Refining an antibody against ribosomal protein bS6

The antibody in this study covered a surface of the small ribosomal subunit protein bS6, from a Deltaproteobacteria bacterium, made mostly of helices and loops. Charged side chains lay there among hydrophobic ones and exposed backbone groups. All structures and binding effects described here were predicted by computation, and none was measured in a laboratory.

Target sequence: MQQYETLFVLHPEVPEAHVREIIERAKKLLEGMGAQVGQVHEWGLRDLAYPIQKLRRGNYVVIEYAATGEAVRELERTLRIADEVLRYISVRAAEVTRKVRPSRRKPVRPAAVADAPATVE

Starting antibody Fv: VH: EVKLVESGGGLVQPGGSLRLACATSGFNFENRRMSWVRQPPGKALEWLGFIRANWKGGTTEYSASVKGRFTISRDNSQSSLYLQMNTLRAEDSATYYCARGGKWFYHYFAYWGQGTLVTVSA VL: DIVMTQSPSSLAVSAGEKVTMNCKSSQSLYFLGYQSNQLAWYQQKPGQSPKLLIYWASKRASGVPDRFTGSGSGTDFALTISSVQAEDLAVYYCKQDYFGSTFGGGTKLEIK

Predicted complex (target, then binder):
């Protein structure tokens, strides 16, 4: 079990009810695989670091959770397949067995996610 | 109102080529995955492939039956979907439909065009 | 590739009767990411384009009458029409959307 944060960016035209549906499905997936879901941050519409065609904004969500690597891979597979997900990135927190790791003040910011590679497809 | 209108069907000889178009209106075309489906006369529906929205890379997926011979493309400025069919065979004779998914960007086909008939014969 | 098998290939019933037709996939269609079965049912009346009836195995599409019910999970699915009407004369197709898409061979429904 390792601590993870997954940030994903949704198309700005995705209705708010569907954004919540996507979040709940992600949480259910993780929990069904034995993950412990922590905070979910809905950052809302924000500028993309790099525009995608005519899109200059995206709807940002961050999920904090403790999970196996397998659970992270399944979440990322789901986000990759979803047409409404523009970008995603998962980062692993410092190892649980060490005390010297820097604490995170806030979730990963859009710049890293905005460069999502072609392989996201 | 969502509308999908196929065109470009007709008679073509084996080994020939044909380009189909699907004109769309009533939705933001560039935001949607689009699919092609065909139906030989008196036979079952057959999915051919799809093209993703540009923000997902504009990539395509094809059924094994047409991969390498057919190319799906889109022109977002014209809200139009295309199917380029090369090396046509008699078994490619069918009515060709374009289709779009349902609400919330789901992939089941909620909207269909009327179809355009392609006949491949000597 | 995922194979979709529909049965029966055709059937004929009287108006008002209950009809059940089946669809079987070569592998489970349950998608963990959506916690749903990626199976849809389409109706195609003579000379018309297909029309969506059921999505995610059991969800009725907008405007579809209550007499149409989808059921099943995993590899085994069914479409039930509780009281067949004359306008239900059609071929019914199931389609998987788990990996690419694949239609079944269809079930032709005739009204006596």
């Amino acid at each position: 079990m390792q601590q993870y944060e997954t940030l994903f960016v949704l198309h700005p035209e995705v209705p708010e009810a569907h954004v919540r549906e996507i979040i709940e499905r992600a949480k259910k997936l993780l929990e069904g695989m034995g993950a412990q879901v922590g905070q979910v941050h809905e950052w809302g519409l924000r500028d993309l670091a790099y525009p995608i065609q005519k899109l200059r904004r995206g709807n940002y969500v961050v999920i904090e959770y403790a999970a196996t690597g397998e659970a992270v891979r399944e979440l990322e597979r789901t986000l990759r397949i979803a047409d409404e997900v523009l970008r995603y990135i998962s980062v692993r927190a410092a190892e649980v067995t060490r005390k010297v790791r820097p604490s995170r003040r806030k979730p990963v910011r859009p710049a890293a996610v905005a460069d999502a590679p072609a392989t996201v497809e | 109102e969502v509308k999908l209108v196929e065109s470009g069907g007709g008679l073509v000889q084996p080994g020939g080529s044909l380009r189909l178009a699907c004109a769309t209106s009533g939705f933001n075309f560039e935001n949607r995955r689009m699919s092609w489906v065909r139906q030989p006369p008196g036979k079952a529906l057959e999915w051919l492939g799809f093209i993703r929205a540009n923000w997902k890379g504009g990539t395509t997926e094809y059924s094994a039956s047409v991969k390498g011979r057919f190319t799906i493309s889109r022109d977002n400025s014209q809200s139009s979907l295309y199917l380029q069919m090369n090396t046509l065979r008699a078994e490619d004779s069918a009515t060709y439909y374009c289709a779009r998914g349902g609400k919330w960007f789901y992939h089941y086909f909620a909207y269909w065009g009327q179809g355009t008939l392609v006949t491949v014969s000597a | 590739d995922i194979v979709m098998t529909q049965s029966p290939s055709s059937l004929a019933v009287s108006a008002g009767e209950k009809v059940t037709m089946n669809c079987k996939s070569s592998q489970s269609l349950y998608f963990l990411g959506y916690q749903s079965n990626q199976l849809a049912w389409y109706q195609q009346k003579p000379g018309q384009s297909p029309k969506l009836l059921i999505y995610w195995a059991s969800k009725r599409a907008s405007g579809v009458p209550d007499r149409f019910t989808g059921s099943g999970s995993g590899t085994d699915f069914a479409l039930t029409i509780s009281s067949v009407q004359a306008e239900d004369l059609a071929v019914y197709y199931c389609k998987q959307d788990y990996f690419g898409s694949t239609f079944g061979g269809g079930t032709k429904l005739e009204i006596k």

Residues are numbered sequentially along each chain, not by an antibody scheme, and antibody residues are marked VH (heavy) or VL (light). Each mutant was built on and compared with the working design, the best design up to that point.

The first mutant had tryptophan in place of VH Glu30 and tyrosine in place of VH Thr59, and it was predicted to impair binding. VH Glu30 had made no steady contact, and VH Thr59 had only grazed target Glu121. The mutant could not be placed reliably on the target, so the contacts left the loss unexplained. The starting antibody remained the working design.

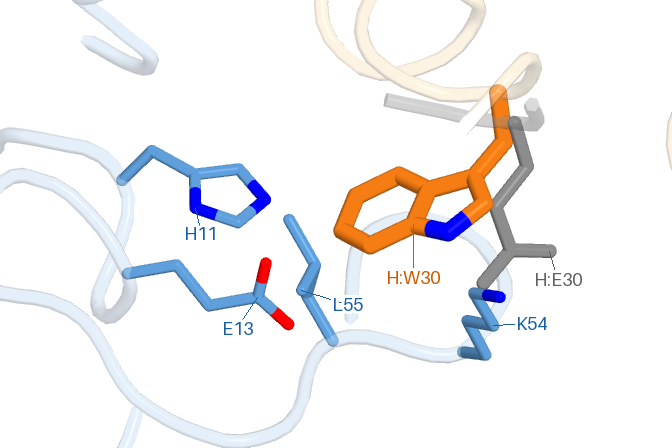
Tryptophan in place of VH Glu30 near target His11, Glu13 and Leu55, with the old side chain gray, the new one orange and target residues blue. Only one of the repeated predictions is pictured each time, with dashes for its possible hydrogen bonds; only those that persist from model to model count as bonds in the text.

Asparagine in place of VH Thr59, with arginine in place of VL Gly33, was also predicted to impair binding and was dropped. The glycine had lain lightly against target Arg25, Leu29 and Thr78. A long, positive side chain may have fitted poorly there, but no dependable structure emerged to show it.

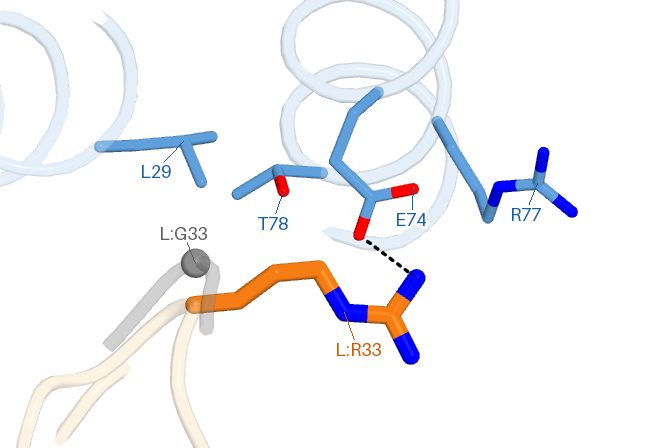
Arginine in place of VL Gly33, with target Leu29, Glu74, Arg77 and Thr78.

The next mutant paired arginine in place of VL Gly33 with serine in place of VL Gln35. Predicted binding was impaired, and neither change was kept. The glutamine had hydrogen-bonded to the backbone of target Arg25 and rested against target Lys28, which serine may be too short to reach. With the new arrangement uncertain, either change could have been responsible.

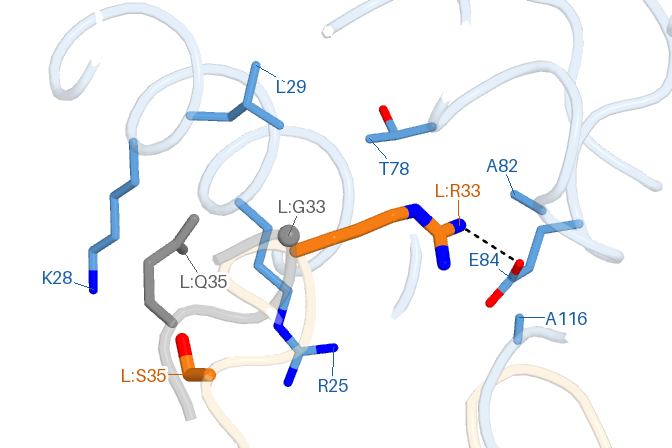
Arginine in place of VL Gly33 and serine in place of VL Gln35, with target Arg25, Lys28, Leu29 and Thr78.

Glycine in place of VH Asn31 and glutamate in place of VL Gln35 were together predicted to impair binding, and were set aside. The asparagine had hydrogen-bonded to target His11 and Glu13. The mutant's position was unresolved, but chemistry suggested costs on both chains: glycine has no side chain, and glutamate's cannot donate a hydrogen bond as glutamine's can.

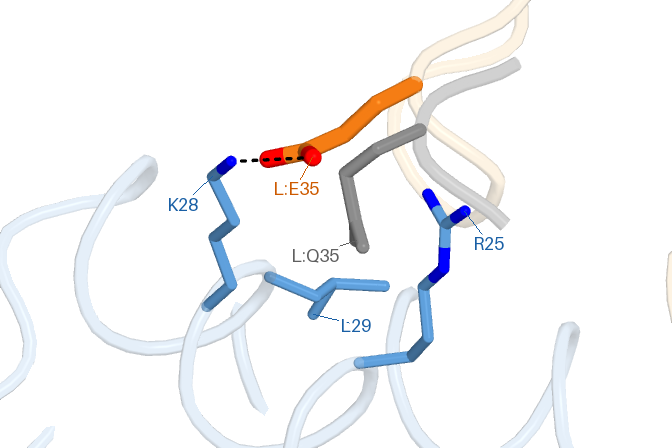
Glutamate in place of VL Gln35, with target Arg25, Lys28 and Leu29.

With histidine in place of VH Asn54 and isoleucine in place of VH Lys56, predicted binding was severely impaired, and the working design stood. The asparagine had leaned on target Gln53, while the lysine had hydrogen-bonded to the backbone of target Arg80, Ala82 and Val85. A lysine tip can serve several backbone oxygens at once, which isoleucine cannot. That was a plausible cause, although the changes came together and gave no reliable complex.

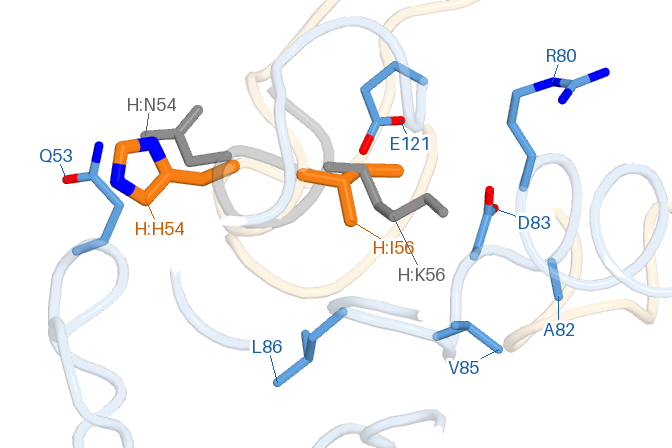
Histidine in place of VH Asn54 and isoleucine in place of VH Lys56, laid onto the working design's pose, with target Gln53, Arg80, Ala82 and Val85.

Glutamine in place of VH Asn28, with lysine in place of VH Arg52, was predicted to impair binding and was not retained. The asparagine had hydrogen-bonded to target Glu13, and the arginine had just reached target Glu121. Even conservative changes alter reach and geometry, though the modelled complex was too uncertain to show whether that mattered.

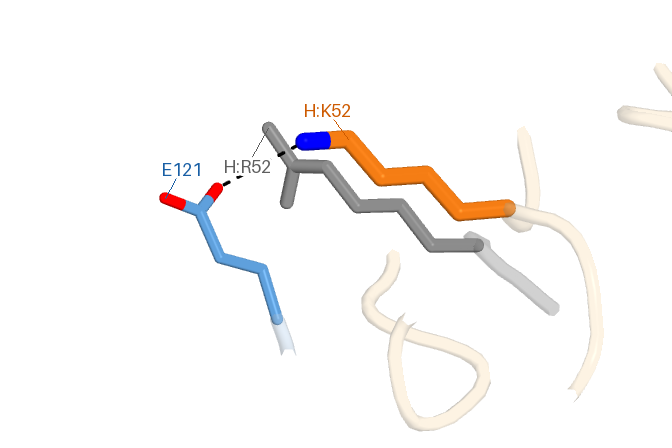
Lysine in place of VH Arg52, with target Glu121.

Next came arginine in place of VH His107 and glycine in place of VL Tyr98, a pair predicted to impair binding and discarded. The histidine had hydrogen-bonded to target Asp83, and the tyrosine had brushed target Arg77. Arginine might seem a natural partner for aspartate, but a salt bridge needs suitable geometry too, and no trustworthy structure supported one.

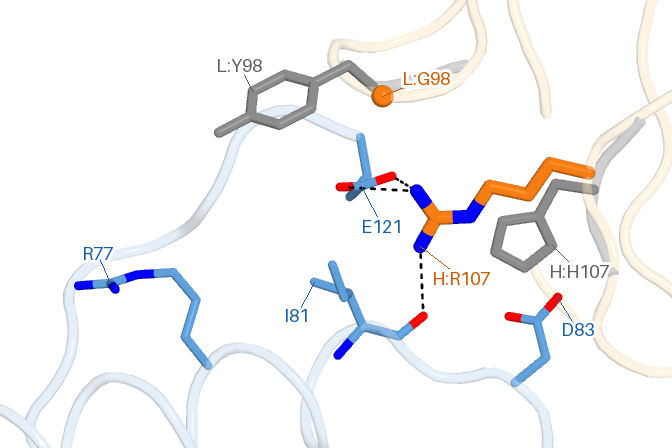
Arginine in place of VH His107 and glycine in place of VL Tyr98, with target Arg77, Ile81 and Asp83.

A single change, aspartate in place of VL Tyr34, was predicted to impair binding greatly and was rejected. The tyrosine had bonded to target Arg25 through its own backbone, which aspartate could in principle also do, so that contact did not explain the result. Losing the ring or adding a charge may have mattered, but the mutant had no well-defined placement.

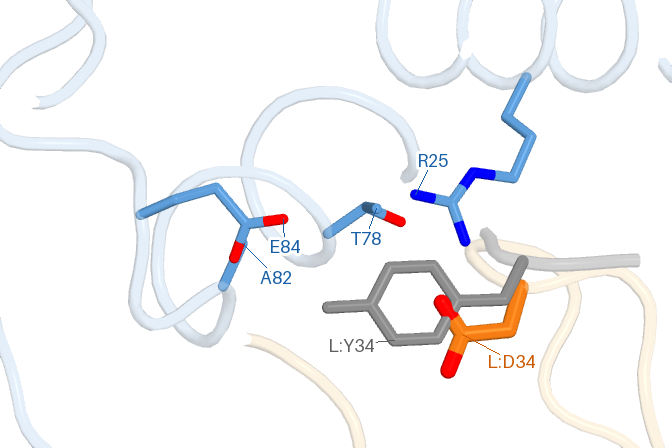
Aspartate in place of VL Tyr34, with target Arg25, Thr78, Ala82 and Glu84.

Tyrosine in place of VH Trp55 was predicted to improve binding, and this mutant became the working design. Like tryptophan, tyrosine lay against target His11, Leu55 and Leu86 and hydrogen-bonded to the backbone of target Asp83, but it also packed against that aspartate. The smaller ring apparently fitted better while keeping a hydrogen-bond donor. Elsewhere, target Arg25 gained a bond from VH Tyr106 and lost its bond to VL Tyr34 and its packing with VL Trp56.

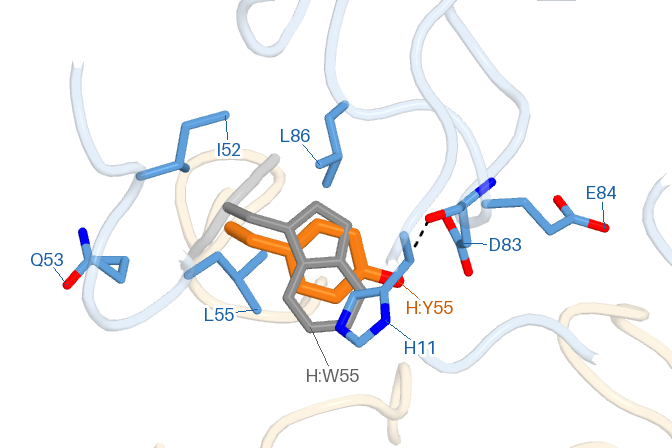
Tyrosine in place of VH Trp55, with target His11, Leu55, Asp83 and Leu86.

Serine in place of both VH Asn28 and VH Arg33 impaired predicted binding and was not carried forward. The asparagine's hydrogen bond to target Glu13 disappeared, as did the arginine's salt bridge with target Asp83. The antibody shifted, and VH Asn31 lost its bonds to target His11 and Glu13. New contacts, including a salt bridge from VH Lys103 to target Glu13, seemingly did not compensate.

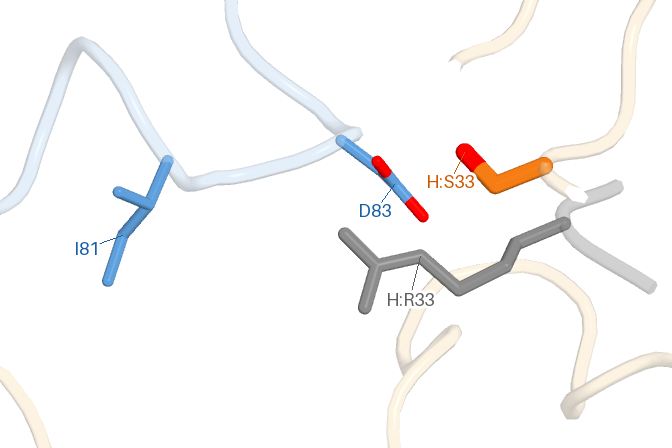
Serine in place of VH Arg33, with target Ile81 and Asp83.

Tryptophan in place of VH Arg52, with phenylalanine in place of VH His107, was predicted to improve binding, and both entered the working design. VH position 52 exchanged a salt bridge with the target's terminal Glu121 for packing against target Ile81. The phenylalanine, like the histidine just before it, made only glancing contact. Covering a hydrophobic side chain may have been worth more than pairing with a chain end, though neither change was tested alone. Some contacts were lost, including that of VH Phe105 with target Glu84.

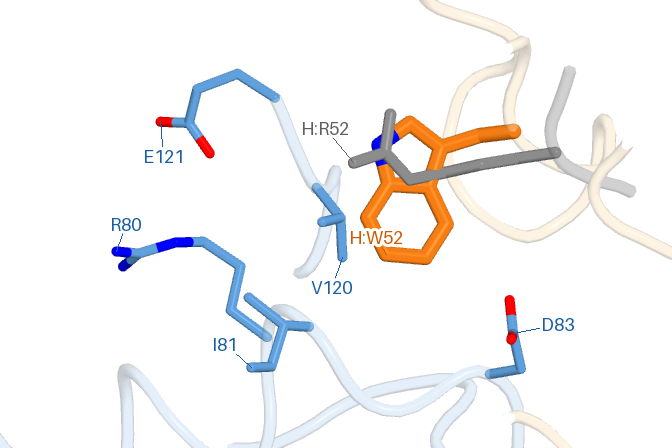
Tryptophan in place of VH Arg52, with target Ile81, Asp83 and Glu121.

A mutant with tyrosine in place of VH Gly57 and valine in place of VL Leu32 was predicted to impair binding sharply and went no further. The leucine had sat against target Leu29 and Met33, while the glycine had no steady contact. Valine has less reach, and replacing a glycine can distort a loop, but without a reliable structure neither explanation could be preferred.

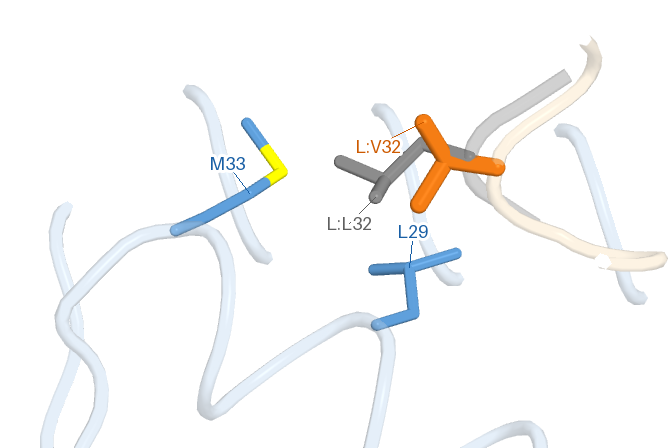
Valine in place of VL Leu32, with target Leu29 and Met33.

Histidine in place of VH Asn31 and phenylalanine in place of VH Tyr55 greatly impaired predicted binding, so both were dropped. The histidine kept a hydrogen bond to target His11. The phenylalanine still met target His11, Leu55 and Leu86, but lost both the packing and the backbone hydrogen bond at target Asp83. The missing hydroxyl was the likelier cause, though the histidine could have contributed.

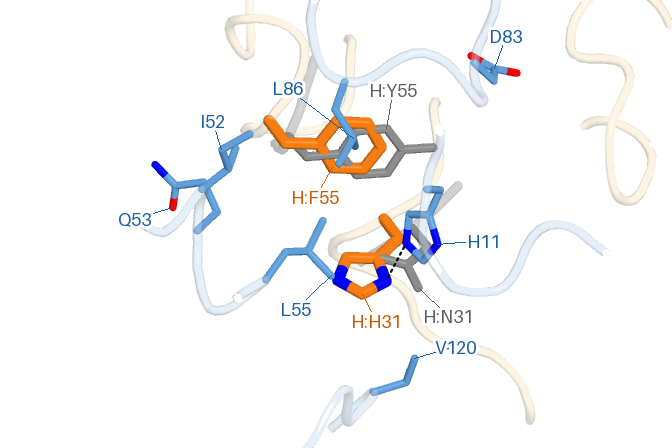
Histidine in place of VH Asn31 and phenylalanine in place of VH Tyr55, with target His11, Leu55, Asp83 and Leu86.

With histidine in place of VH Phe105 and glutamine in place of VH Tyr106, predicted binding was about unchanged, and the working design stayed. The phenylalanine had packed against target Asp83, whereas the histidine only skimmed target His18. The glutamine, replacing a lightly engaged tyrosine, took up packing against the aspartate, so loss and gain may have cancelled.

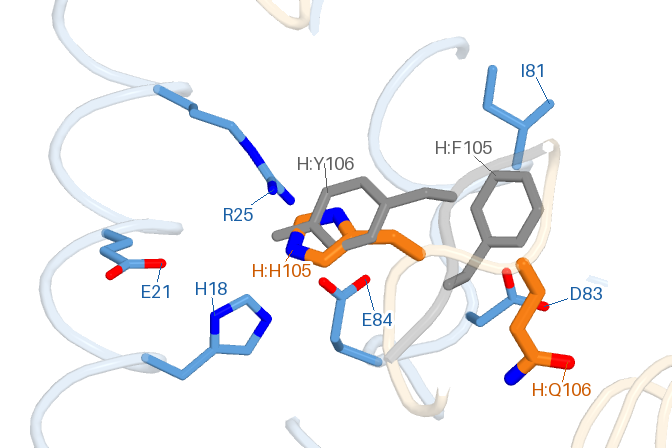
Histidine in place of VH Phe105 and glutamine in place of VH Tyr106, with target His18, Arg25 and Asp83.

Leucine in place of VH Tyr55 was predicted to impair binding severely, and tyrosine was retained. Leucine found contacts with target Ile52, Gln53, Leu55 and Leu86, and its backbone bonded to target Arg87. However, it gave up target His11 and Asp83, including the hydrogen bond to the aspartate's backbone. Tryptophan and tyrosine had made that bond while phenylalanine and leucine had not, suggesting that hydrophobic packing alone was insufficient here.

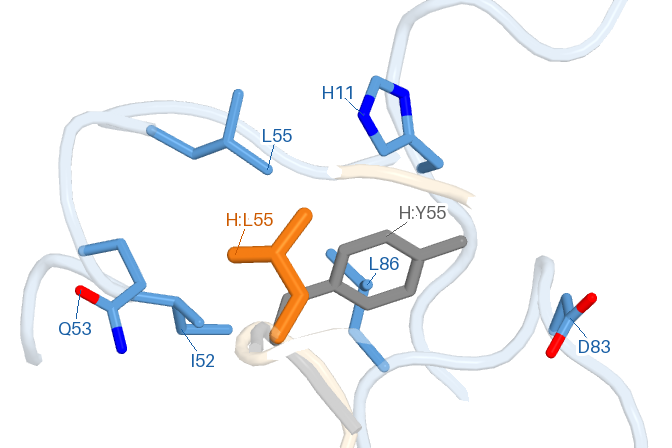
Leucine in place of VH Tyr55, with target His11, Ile52, Gln53, Leu55, Asp83 and Leu86.

Lysine in place of VL Leu32 and leucine in place of VL Gly100 were predicted to improve binding and joined the working design. The contacts offered little explanation. The lysine touched target Leu29 and Met33 more lightly than its predecessor, and VL position 100 had no steady contact before or after. VH Phe105 regained its packing against target Glu84, so the benefit may have been indirect.

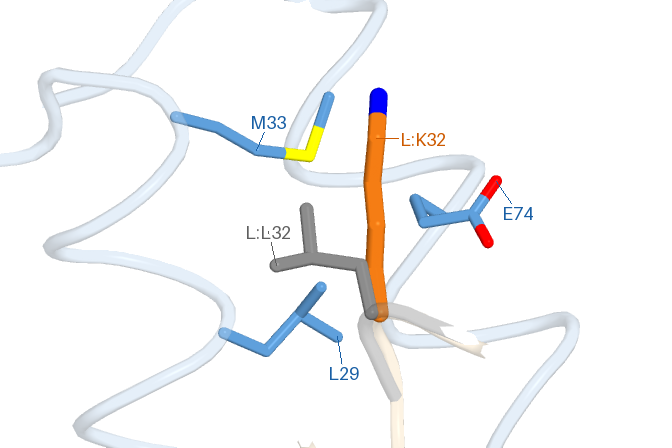
Lysine in place of VL Leu32, with target Leu29, Met33 and Glu74.

Tyrosine in place of VH Trp52, with serine in place of VL Tyr34, was predicted to impair binding greatly and was not kept. The tryptophan had covered target Ile81 and Asp83, which the smaller ring scarcely reached. The serine made a backbone hydrogen bond to target Arg25 but lost the former packing against target Arg25 and Thr78. New hydrogen bonds elsewhere apparently could not replace the aromatic surface removed at these sites.

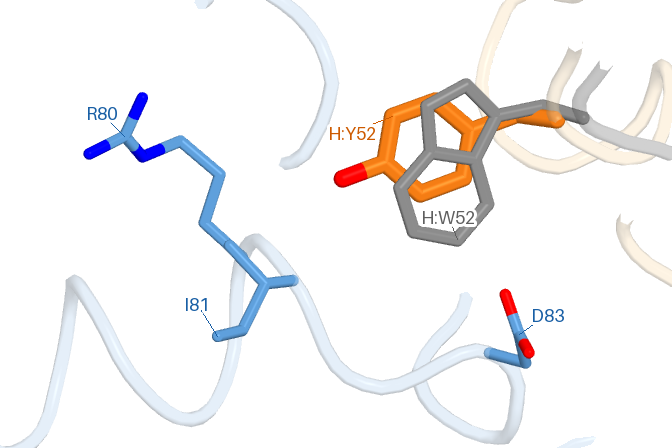
Tyrosine in place of VH Trp52, with target Arg80, Ile81 and Asp83.

The best design overall therefore differed from the start by VH Trp52, VH Tyr55, VH Phe107, VL Lys32 and VL Leu100. Together these changes were predicted to improve binding greatly, and the interface was modelled with confidence.

Final antibody Fv: VH: EVKLVESGGGLVQPGGSLRLACATSGFNFENRRMSWVRQPPGKALEWLGFIWANYKGGTTEYSASVKGRFTISRDNSQSSLYLQMNTLRAEDSATYYCARGGKWFYFYFAYWGQGTLVTVSA VL: DIVMTQSPSSLAVSAGEKVTMNCKSSQSLYFKGYQSNQLAWYQQKPGQSPKLLIYWASKRASGVPDRFTGSGSGTDFALTISSVQAEDLAVYYCKQDYFLSTFGGGTKLEIK

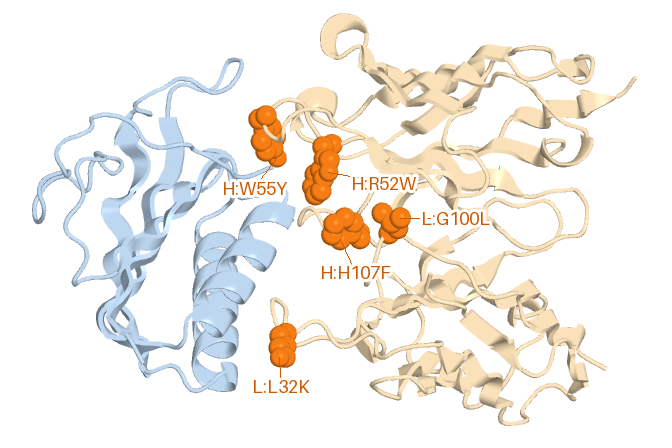
The whole final complex, with the target pale blue, the antibody pale orange and the side chains that differ from the start as orange spheres.

The predictions favored an antibody that surrounded target Asp83 and its neighbors with complementary chemistry. VH Arg33 supplied a salt bridge to the aspartate, VH Lys56 bonded to the backbone of target Arg80, Ala82 and Val85, and the broad ring of VH Trp52 covered target Ile81. The clearest preference, supported by single changes, was at VH position 55: an aromatic ring with a hydrogen-bond donor, best of all tyrosine, lying against target His11, Leu55 and Leu86 while bonding to the aspartate's backbone.

Around this center, the favored design kept a polar VH Asn31 for target His11 and Glu13, and VH Trp104 against target Pro15 and His18. The rings of VL Phe31 and VL Tyr34 lay over target Thr78, and VL Gln35 reached the backbone of target Arg25. The predictions disfavored a purely hydrophobic side chain at VH position 55 and a small polar one at VL position 34. On the weaker evidence of paired changes, they also disfavored removing the positive side chains at VH positions 33 and 56, shrinking VH Trp52, and putting bulky residues in place of VL Gly33 or VH Gly57.